# Substitutions in an antibody Fv against ribosomal protein S17

The target was ribosomal protein S17 from Acrasis kona: MTNQRTSLIGRTLNILYKNYRGVVEKRRITIMSTFEGKTEYHPTHQQFIKAHYHERNDTRDFAVDDIIQFEFEEE

The starting Fv, with heavy and light chains each numbered sequentially: VH: EVQLVESGGGLVQPGGSLRLSCAASGFNLIIYAMSWVRQAPGKGLEWVSVIDLDGDTNYADSVKGRFTISRHNSKNTLYLQMNSLRAEDTAVYYCARRYKSALVWGQGTTVTVSS VL: DIVMTQSPSFLSASVGDRVTITCRASQGIDSTEVAWYQQKPGKAPKLLIYAASILQSGVPSRFSGSGSGTEFTLTISSLQPEDFATYYCQQYESGGRVTFGQGTKLEIK

This is the structural model for those sequences.
């Protein structure tokens, strides 16, 4: 049985993500941290995943509520 | 298409135990903060507990030490283990998912604690 | 601990009336942590407004929300028969603790 306290840090996800313009794209991300807060494009207090964005080789913040679907990638 | 369906409610004597379940569909609950909220007959809404996406938990003072929130990630199911039940725990229990800084609610399951 | 206090606790109004429900926080809060719910008898609460003023998808435009600091309002611009319900305000604290107002029961005359 998987424990409810499993850390997401270091896990890689394939996500279907809706950006601030409403454009939906698949993205490959590796989770670095999570935080609550606001960003420039998300002015409402909410949950975020800070992750490495593999397609662009940089760090981005992903709003949890804009993730439409995801799958864990095999290790 | 997002759905939350609670189950496991019933009639129980004071001092007894129940485990509530909340089956999630249309989303994977592991990345969301998930809460239990209850409503006693004829009364308002009372937050009970939360488990966040990091697995950290928090509880209302009225239930600390008696209730335990948990989840089973591969079953996509949230749980509330309720021990040492009291008459004042009688309520409809709702499962809820965080959306921004608000909640999206399940259907509820009824717990009655009575001799 | 933040306390959310609604007024009035009961409201009787006619179809077509403008209705305002007030929620006051015991201290200044981030308005984007404030939500409003409608609950009909025997049903689960339904999200109407989040972030104090943003209308949830599928909610009729006669519902609106406003406020900041310690005072927040829900307004129904022209009351309809299906709006007979109990209304709750809510504040979502950082760390996941949630506080509800005591509720406002709206009855149609």
């Amino acid at each position: 049985m998987t424990n409810q306290r499993t850390s997401l840090i270091g896990r890689t996800l394939n996500i279907l993500y809706k950006n601030y313009r409403g454009v939906v794209e698949k993205r490959r991300i590796t989770i670095m941290s999570t935080f609550e807060g606001k960003t420039e494009y998300h002015p409402t207090h909410q949950q975020f995943i800070k992750a490495h964005y593999h397609e662009r080789n940089d760090t981005r913040d992903f709003a949890v509520d804009d993730i439409i679907q995801f799958e864990f990638e095999e290790e | 298409e997002v759905q939350l369906v609670e189950s496991g409610g019933g009639l129980v004597q004071p001092g007894g135990s129940l485990r509530l379940s909340c089956a999630a569909s249309g989303f994977n609950l592991i990345i969301y903060a998930m809460s239990w909220v209850r409503q006693a007959p004829g009364k308002g809404l009372e937050w009970v507990s939360v488990i966040d996406l990091d697995g950290d938990t928090n509880y209302a003072d009225s239930v600390k030490g008696r209730f335990t929130i948990s989840r089973h990630n591969s079953k996509n199911t949230l749980y509330l283990q309720m021990n040492s039940l009291r008459a004042e725990d009688t309520a409809v229990y709702y499962c809820a998912r965080r959306y921004k800084s608000a909640l999206v609610w399940g259907q509820g399951t009824t717990v009655t604690v009575s001799s | 601990d933040i306390v959310m206090t609604q007024s009035p606790s009961f409201l009787s109004a006619s179809v077509g009336d403008r209705v305002t429900i007030t929620c006051r926080a015991s201290q200044g809060i981030d308005s984007t942590e404030v939500a409003w719910y409608q609950q009909k008898p025997g049903k689960a609460p339904k999200l109407l407004i989040y972030a104090a003023s943003i209308l949830q998808s599928g909610v009729p435009s006669r519902f609106s929300g406003s406020g900041s600091g310690t005072e927040f309002t829900l307004t129904i611009s022209s009351l309809q028969p299906e709006d007979f319900a109990t209304y709750y305000c809510q504040q979502y604290e950082s760390g996941g603790r949630v506080t509800f107002g005591q509720g406002t029961k709206l009855e149609i005359k």

All structures and changes in binding described here were computational predictions, and none was checked by experiment.

## 1. Heavy 101

Changing S to F at heavy position 101, in CDR-H3, gave a mutant that ranked far worse than the starting design. The serine had hydrogen-bonded to the backbone of target H45. A phenyl ring cannot make that bond and may have been too large for the site, but the mutant could not be placed reliably on the target.

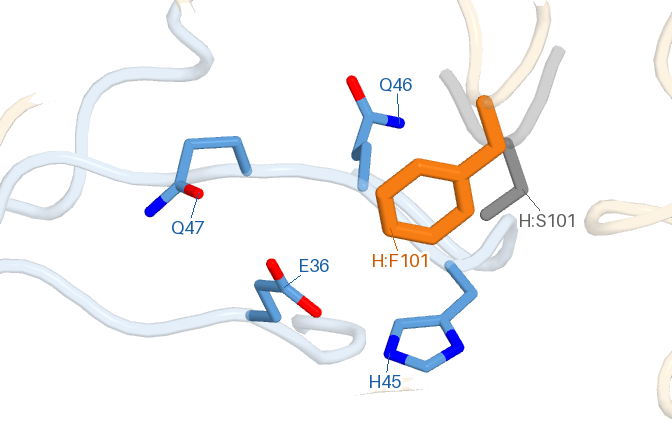
Heavy S101 (gray) changed to F (orange), with target E36, H45, Q46 and Q47 (blue). Each close-up shows one of several predicted models, with close polar atoms joined by dashes; the text goes by what most predictions agree on, which may be fewer bonds.

## 2. Heavy 31

With I to P at heavy position 31, in CDR-H1, the mutant ranked far worse. The isoleucine had rested against target V64, I67 and F70, whereas proline reached only F70. Poorer coverage of this hydrophobic patch was the likely cost, perhaps compounded by proline's constraint on the loop.

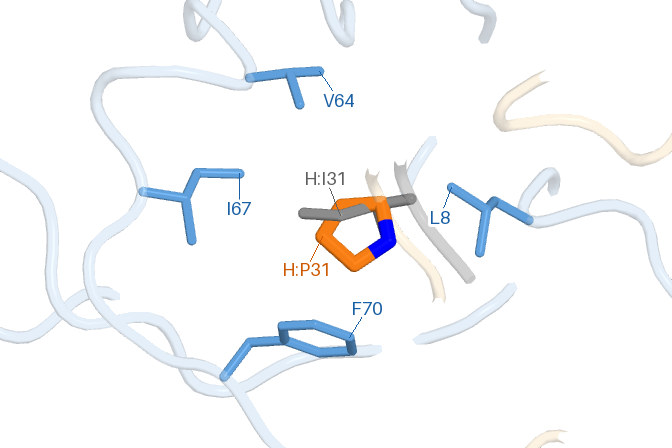
I to P at heavy position 31, with target L8, V64, I67 and F70.

## 3. Heavy 53 and light 54

This mutant combined L to V at heavy position 53 with I to V at light position 54, and it ranked worse. In CDR-H2, heavy V53 still lay against target T34. In CDR-L2, light V54 lost the isoleucine's glancing contact with target T44. Both side chains were shorter and may have packed more loosely, but their effects could not be separated.

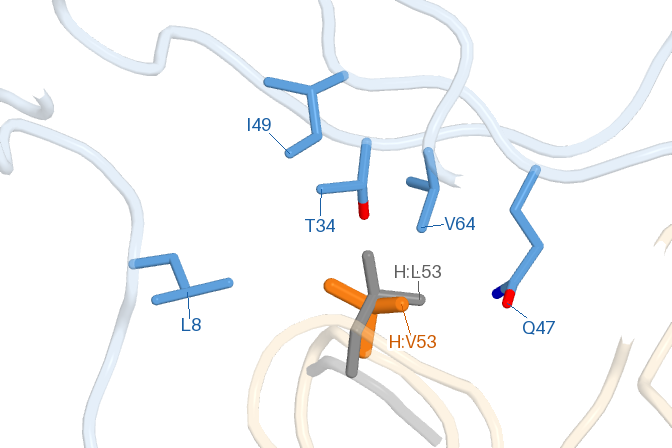
L to V at heavy position 53, with target L8, T34, Q47 and I49.

## 4. Heavy 30 and 99

Pairing I to K at heavy position 30 with Y to W at heavy position 99 ranked worse than the parent. In CDR-H1, the lysine kept target L8 and F72 and reached T6, but let go of F70, while neighbouring heavy I31 picked up target L8. In CDR-H3, the tryptophan leaned on target D65 as the tyrosine had. A charge beside hydrophobic residues was a plausible liability, although the larger ring could also have contributed.

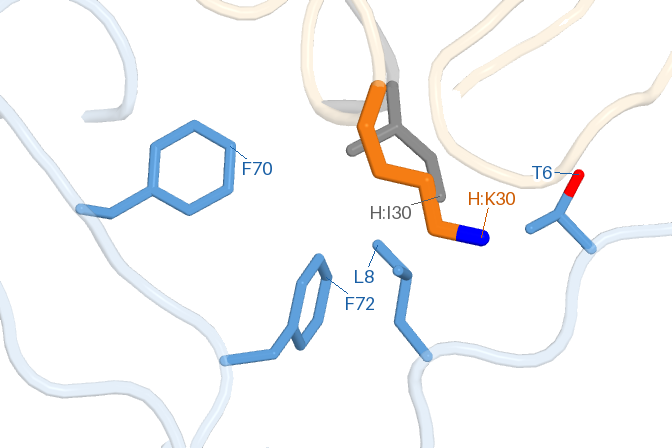
I to K at heavy position 30, with target T6, L8, F70 and F72.

## 5. Heavy 53 and light 32

L to R at heavy position 53, together with T to N at light position 32, ranked far worse. In the parent, the leucine touched target T34, and the CDR-L1 threonine sat against target T44 while hydrogen-bonding to the backbone of H45. The mutant's binding geometry was too uncertain to show which contacts survived or which substitution did the damage.

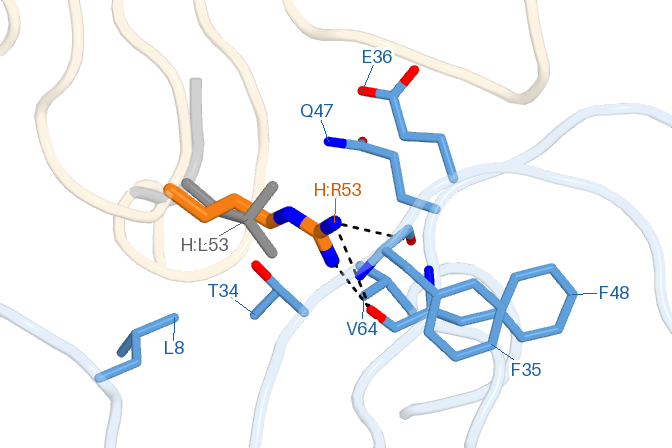
L to R at heavy position 53, with target L8, T34, E36 and Q47.

## 6. Heavy 30

The substitution I to V at heavy position 30 ranked about the same as the parent and was not kept. Valine preserved the contacts with target L8, F70 and F72, although heavy R98 came away from target Q47. This part of the patch apparently tolerated a slightly smaller hydrophobic side chain.

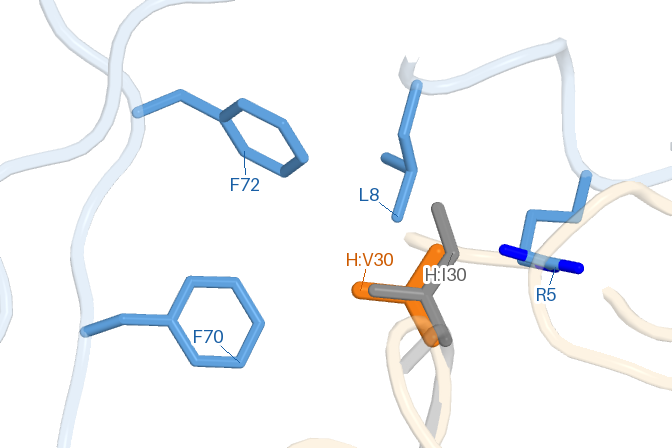
I to V at heavy position 30, with target L8, F70 and F72.

## 7. Heavy 53

A mutant carrying L to Q at heavy position 53 ranked worse. Glutamine stayed against target T34 and added a hydrogen bond to target Q47. The backbone of heavy A33 also bonded to that Q47, and heavy I31 reached target L8. These additions may not have repaid the cost of stripping water from an amide in partly hydrophobic surroundings.

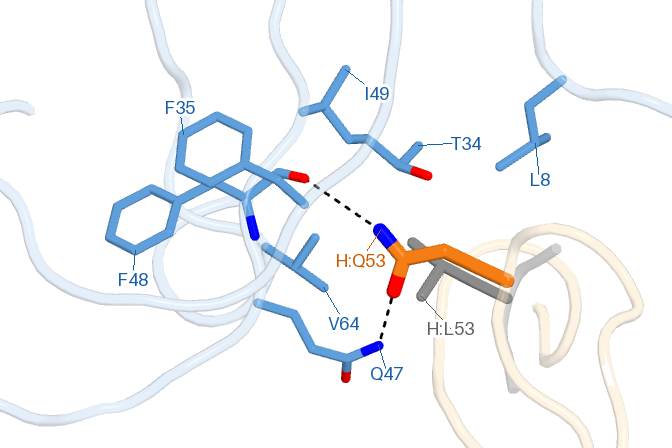
L to Q at heavy position 53, with target L8, T34, Q47 and I49.

## 8. Heavy 100

Exchanging K to R at heavy position 100, in CDR-H3, left the ranking essentially unchanged, so lysine stayed. Both residues made a backbone hydrogen bond to target D65. Arginine replaced packing against target Q46 with a hydrogen bond, leaned on D65 and formed a salt bridge with target D66. Competition from water may explain why the extra polar contacts brought no clear gain.

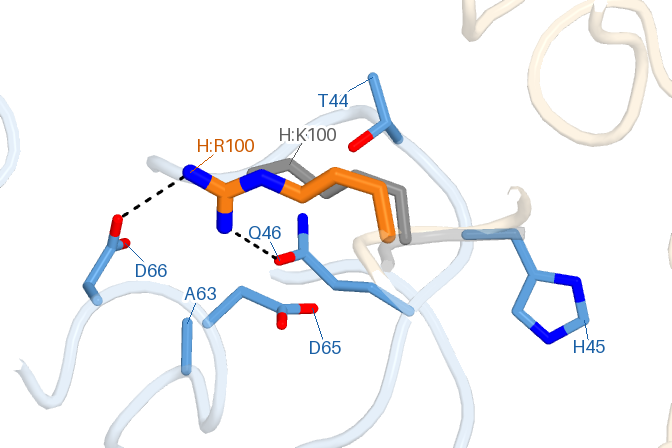
K to R at heavy position 100, with target Q46, D65 and D66.

## 9. Heavy 55

With G to E at heavy position 55, in CDR-H2, the mutant ranked better and became the parent. The glycine had grazed target R5, and the glutamate only grazed target T6. Elsewhere, heavy I31 gained target L8, light S94 hydrogen-bonded to target H45, and heavy R98 lost target Q47. The glutamate's own contact explained little, so the benefit may have been indirect, through loop conformation or charge.

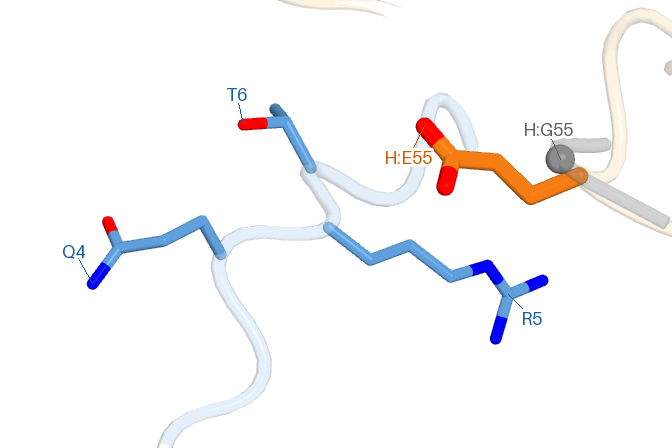
G to E at heavy position 55, with target Q4, R5 and T6.

## 10. Heavy 32 and 100

Y to R at heavy position 32 and K to R at heavy position 100 together ranked worse than the new parent. In CDR-H1, heavy R32 kept the tyrosine's contact with target V64 and bonded to the backbone of target I67. Heavy R100 formed salt bridges with target D65 and D66. Among other shifts, heavy I31 lost target V64 and light S94 lost its bond to target H45. Since heavy R100 alone had been neutral in the earlier parent, position 32 was the likelier cause, though it was not isolated.

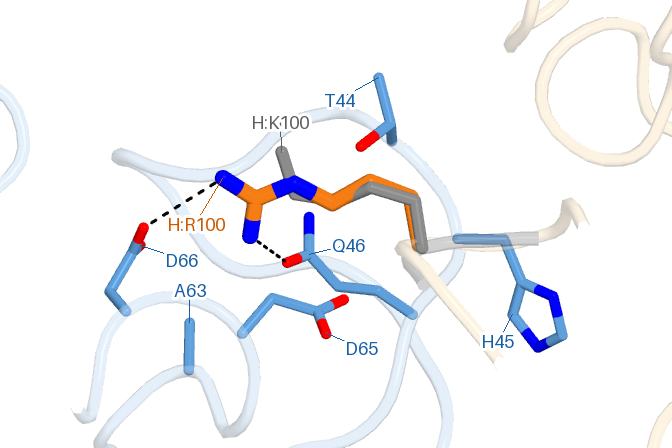
K to R at heavy position 100, with target H45, Q46, D65 and D66.

## 11. Heavy 31

The mutant with I to V at heavy position 31 ranked far worse. Valine retained target L8 and F70 but no longer reached V64 or I67. Heavy K100 also lost its packing against target D65, while light A51 gained target T44. Proline had given up the same V64 and I67 contacts, which suggested that isoleucine's full reach mattered much more here than at heavy position 30.

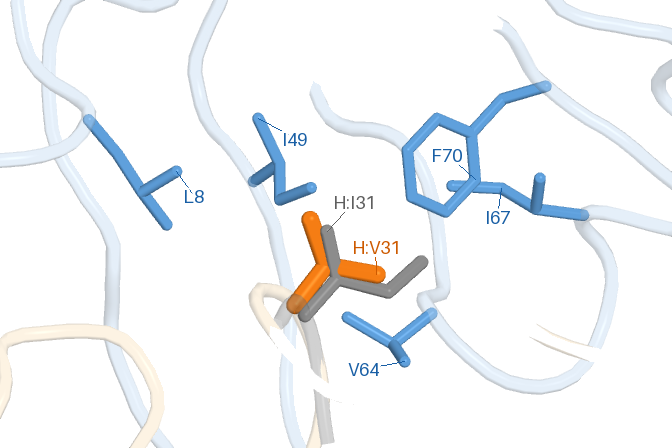
I to V at heavy position 31, with target L8, V64, I67 and F70.

## 12. Heavy 53

Substituting L to Y at heavy position 53 ranked far worse. In this parent, the leucine nestled among target L8, T34, Q47 and I49. No dependable arrangement emerged for the mutant complex, so it remained an inference that the rigid, hydroxyl-bearing ring did not fit that space.

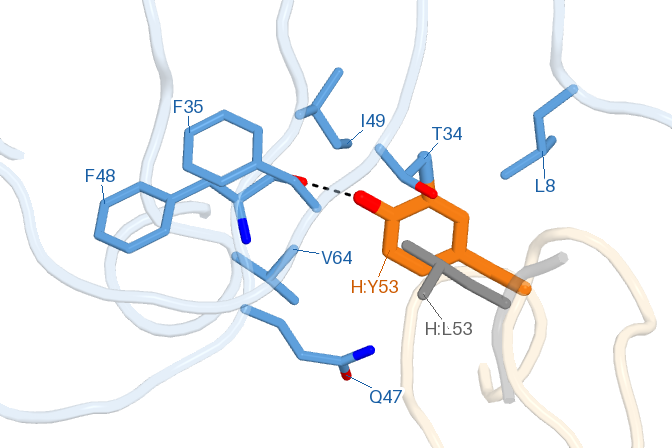
L to Y at heavy position 53, with target L8, T34, Q47 and I49.

## 13. Light 96

G to N at light position 96, in CDR-L3, ranked better and was carried forward alongside heavy E55. Asparagine, like glycine, only brushed target E36, and light S94 lost its hydrogen bond to target H45. The contacts did not account for the improvement.

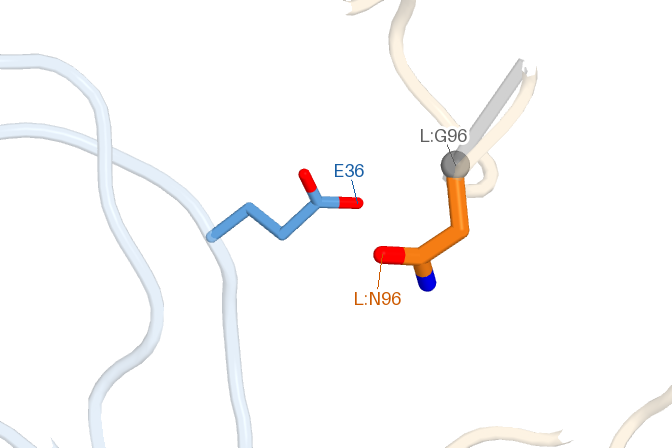
G to N at light position 96, with target E36.

## 14. Heavy 55 and light 33

Changing E to L at both heavy position 55 and light position 33 produced a mutant that ranked worse. Each leucine kept the contact its glutamate made in this parent, heavy 55 with target T6 and light 33, in CDR-L1, with target H45. Heavy R98 gained target Q47 and heavy K100 gained target T44. However, heavy L53 lost target L8 and Q47, and light G95 lost its backbone hydrogen bond to target E36. Those losses may have outweighed the gains, but neither substitution could be blamed alone.

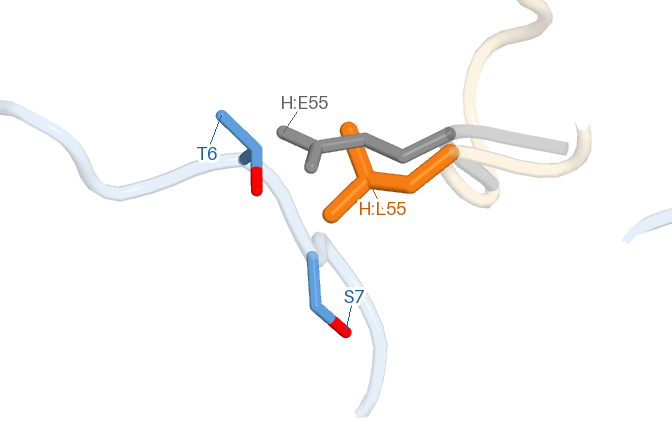
E to L at heavy position 55, with target T6 and S7.

## 15. Heavy 32

After Y to W at heavy position 32, the mutant ranked far worse. Tryptophan kept target V64 and extended to D65. In CDR-H2, heavy D56 formed a salt bridge with target R5 while heavy E55 left target T6. The bulkier ring may have shifted how the loops sat, although these modest changes did not explain so large a drop.

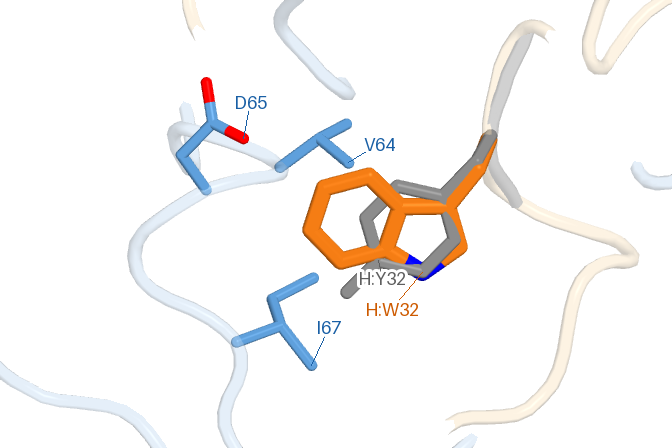
Y to W at heavy position 32, with target V64, D65 and I67.

## 16. Heavy 54

D to F at heavy position 54, in CDR-H2, ranked far worse than the parent. The aspartate had touched target T34 and hydrogen-bonded to it. Phenylalanine spread across the target's L8, I9, I31, S33 and T34 but could not make that bond. A small polar partner for T34 seemed to be worth more than the broader contact.

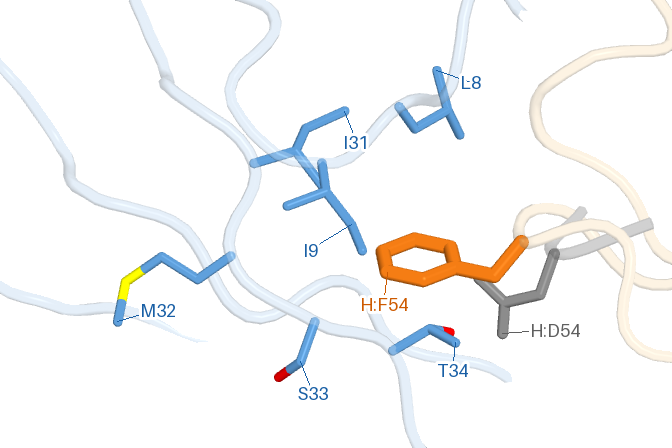
D to F at heavy position 54, with the target's L8, I9, I31, S33 and T34.

## 17. Heavy 53

With L to M at heavy position 53, the mutant ranked worse. Methionine held on to target L8, T34 and I49 but lost Q47, which heavy R98 now touched. Hydrophobicity alone appeared insufficient, and leucine's branched shape probably filled the site better than a flexible, unbranched chain.

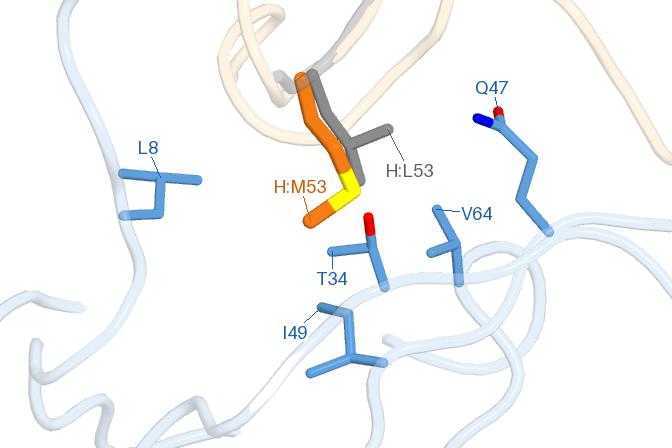
L to M at heavy position 53, with target L8, T34, Q47 and I49.

## 18. Heavy 56 and light 33

Combining D to N at heavy position 56 with E to T at light position 33 ranked better, and both substitutions were kept. Heavy 56, in CDR-H2, had no persistent target contact before or after, and light 33 remained against target H45. Heavy R98 gained packing against target E36 and a hydrogen bond to H45, while heavy E55 lost target T6. Removing negative charge may have suited a site containing target E36 and D65, but neither substitution was tested alone.

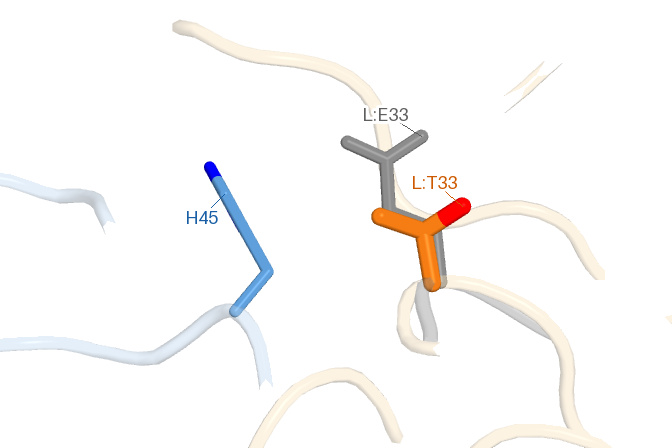
E to T at light position 33, with target H45.

## The resulting design

The best design was mutant 18, which ranked far better than the start. It carried G to E at heavy position 55, D to N at heavy position 56, E to T at light position 33 and G to N at light position 96.

Its sequence was: VH: EVQLVESGGGLVQPGGSLRLSCAASGFNLIIYAMSWVRQAPGKGLEWVSVIDLDENTNYADSVKGRFTISRHNSKNTLYLQMNSLRAEDTAVYYCARRYKSALVWGQGTTVTVSS VL: DIVMTQSPSFLSASVGDRVTITCRASQGIDSTTVAWYQQKPGKAPKLLIYAASILQSGVPSRFSGSGSGTEFTLTISSLQPEDFATYYCQQYESGNRVTFGQGTKLEIK

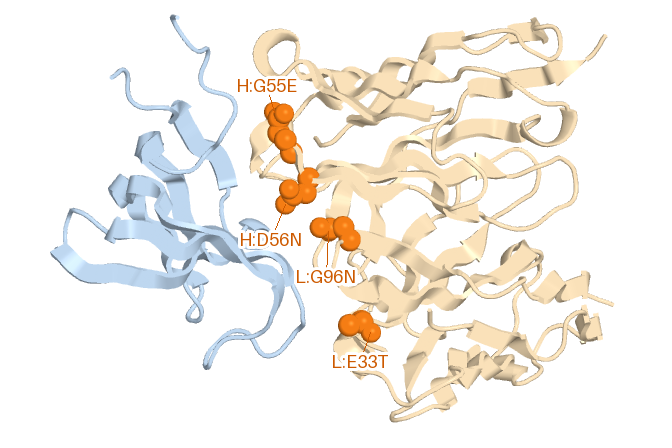
The whole final complex, with the target pale blue, the binder pale orange and the side chains that differ from the start as orange spheres.

## What the predictions favored

The predictions favored closely fitted hydrophobic side chains over target L8, I49, V64, I67, F70 and F72. Heavy 30 accepted isoleucine or valine, whereas heavy 31 appeared to need isoleucine's reach. Tyrosine was preferred to tryptophan at heavy 32. Every mutant that replaced heavy L53 ranked worse, although valine and arginine were tried only alongside another substitution.

Polar contacts carried the rest of the confidently modelled interface. Small hydrogen-bonding residues were favored over phenylalanine at heavy D54, facing target T34, and at heavy S101, facing the backbone of target H45. Heavy R98 paired with target E36 and light D30 with target K38, though neither was varied. Light T32 bonded to the backbone of target H45, and the backbone of light G95 to target E36. Lysine and arginine served about equally at heavy 100, beside target D65.

The gains in predicted binding came from polar or charged replacements at positions with little direct contact, leaving the central side chains intact. The changes to avoid were shortening heavy I31, reshaping heavy L53, putting larger rings at heavy 32, 54 or 101, and trading a good hydrophobic fit for extra hydrogen bonds.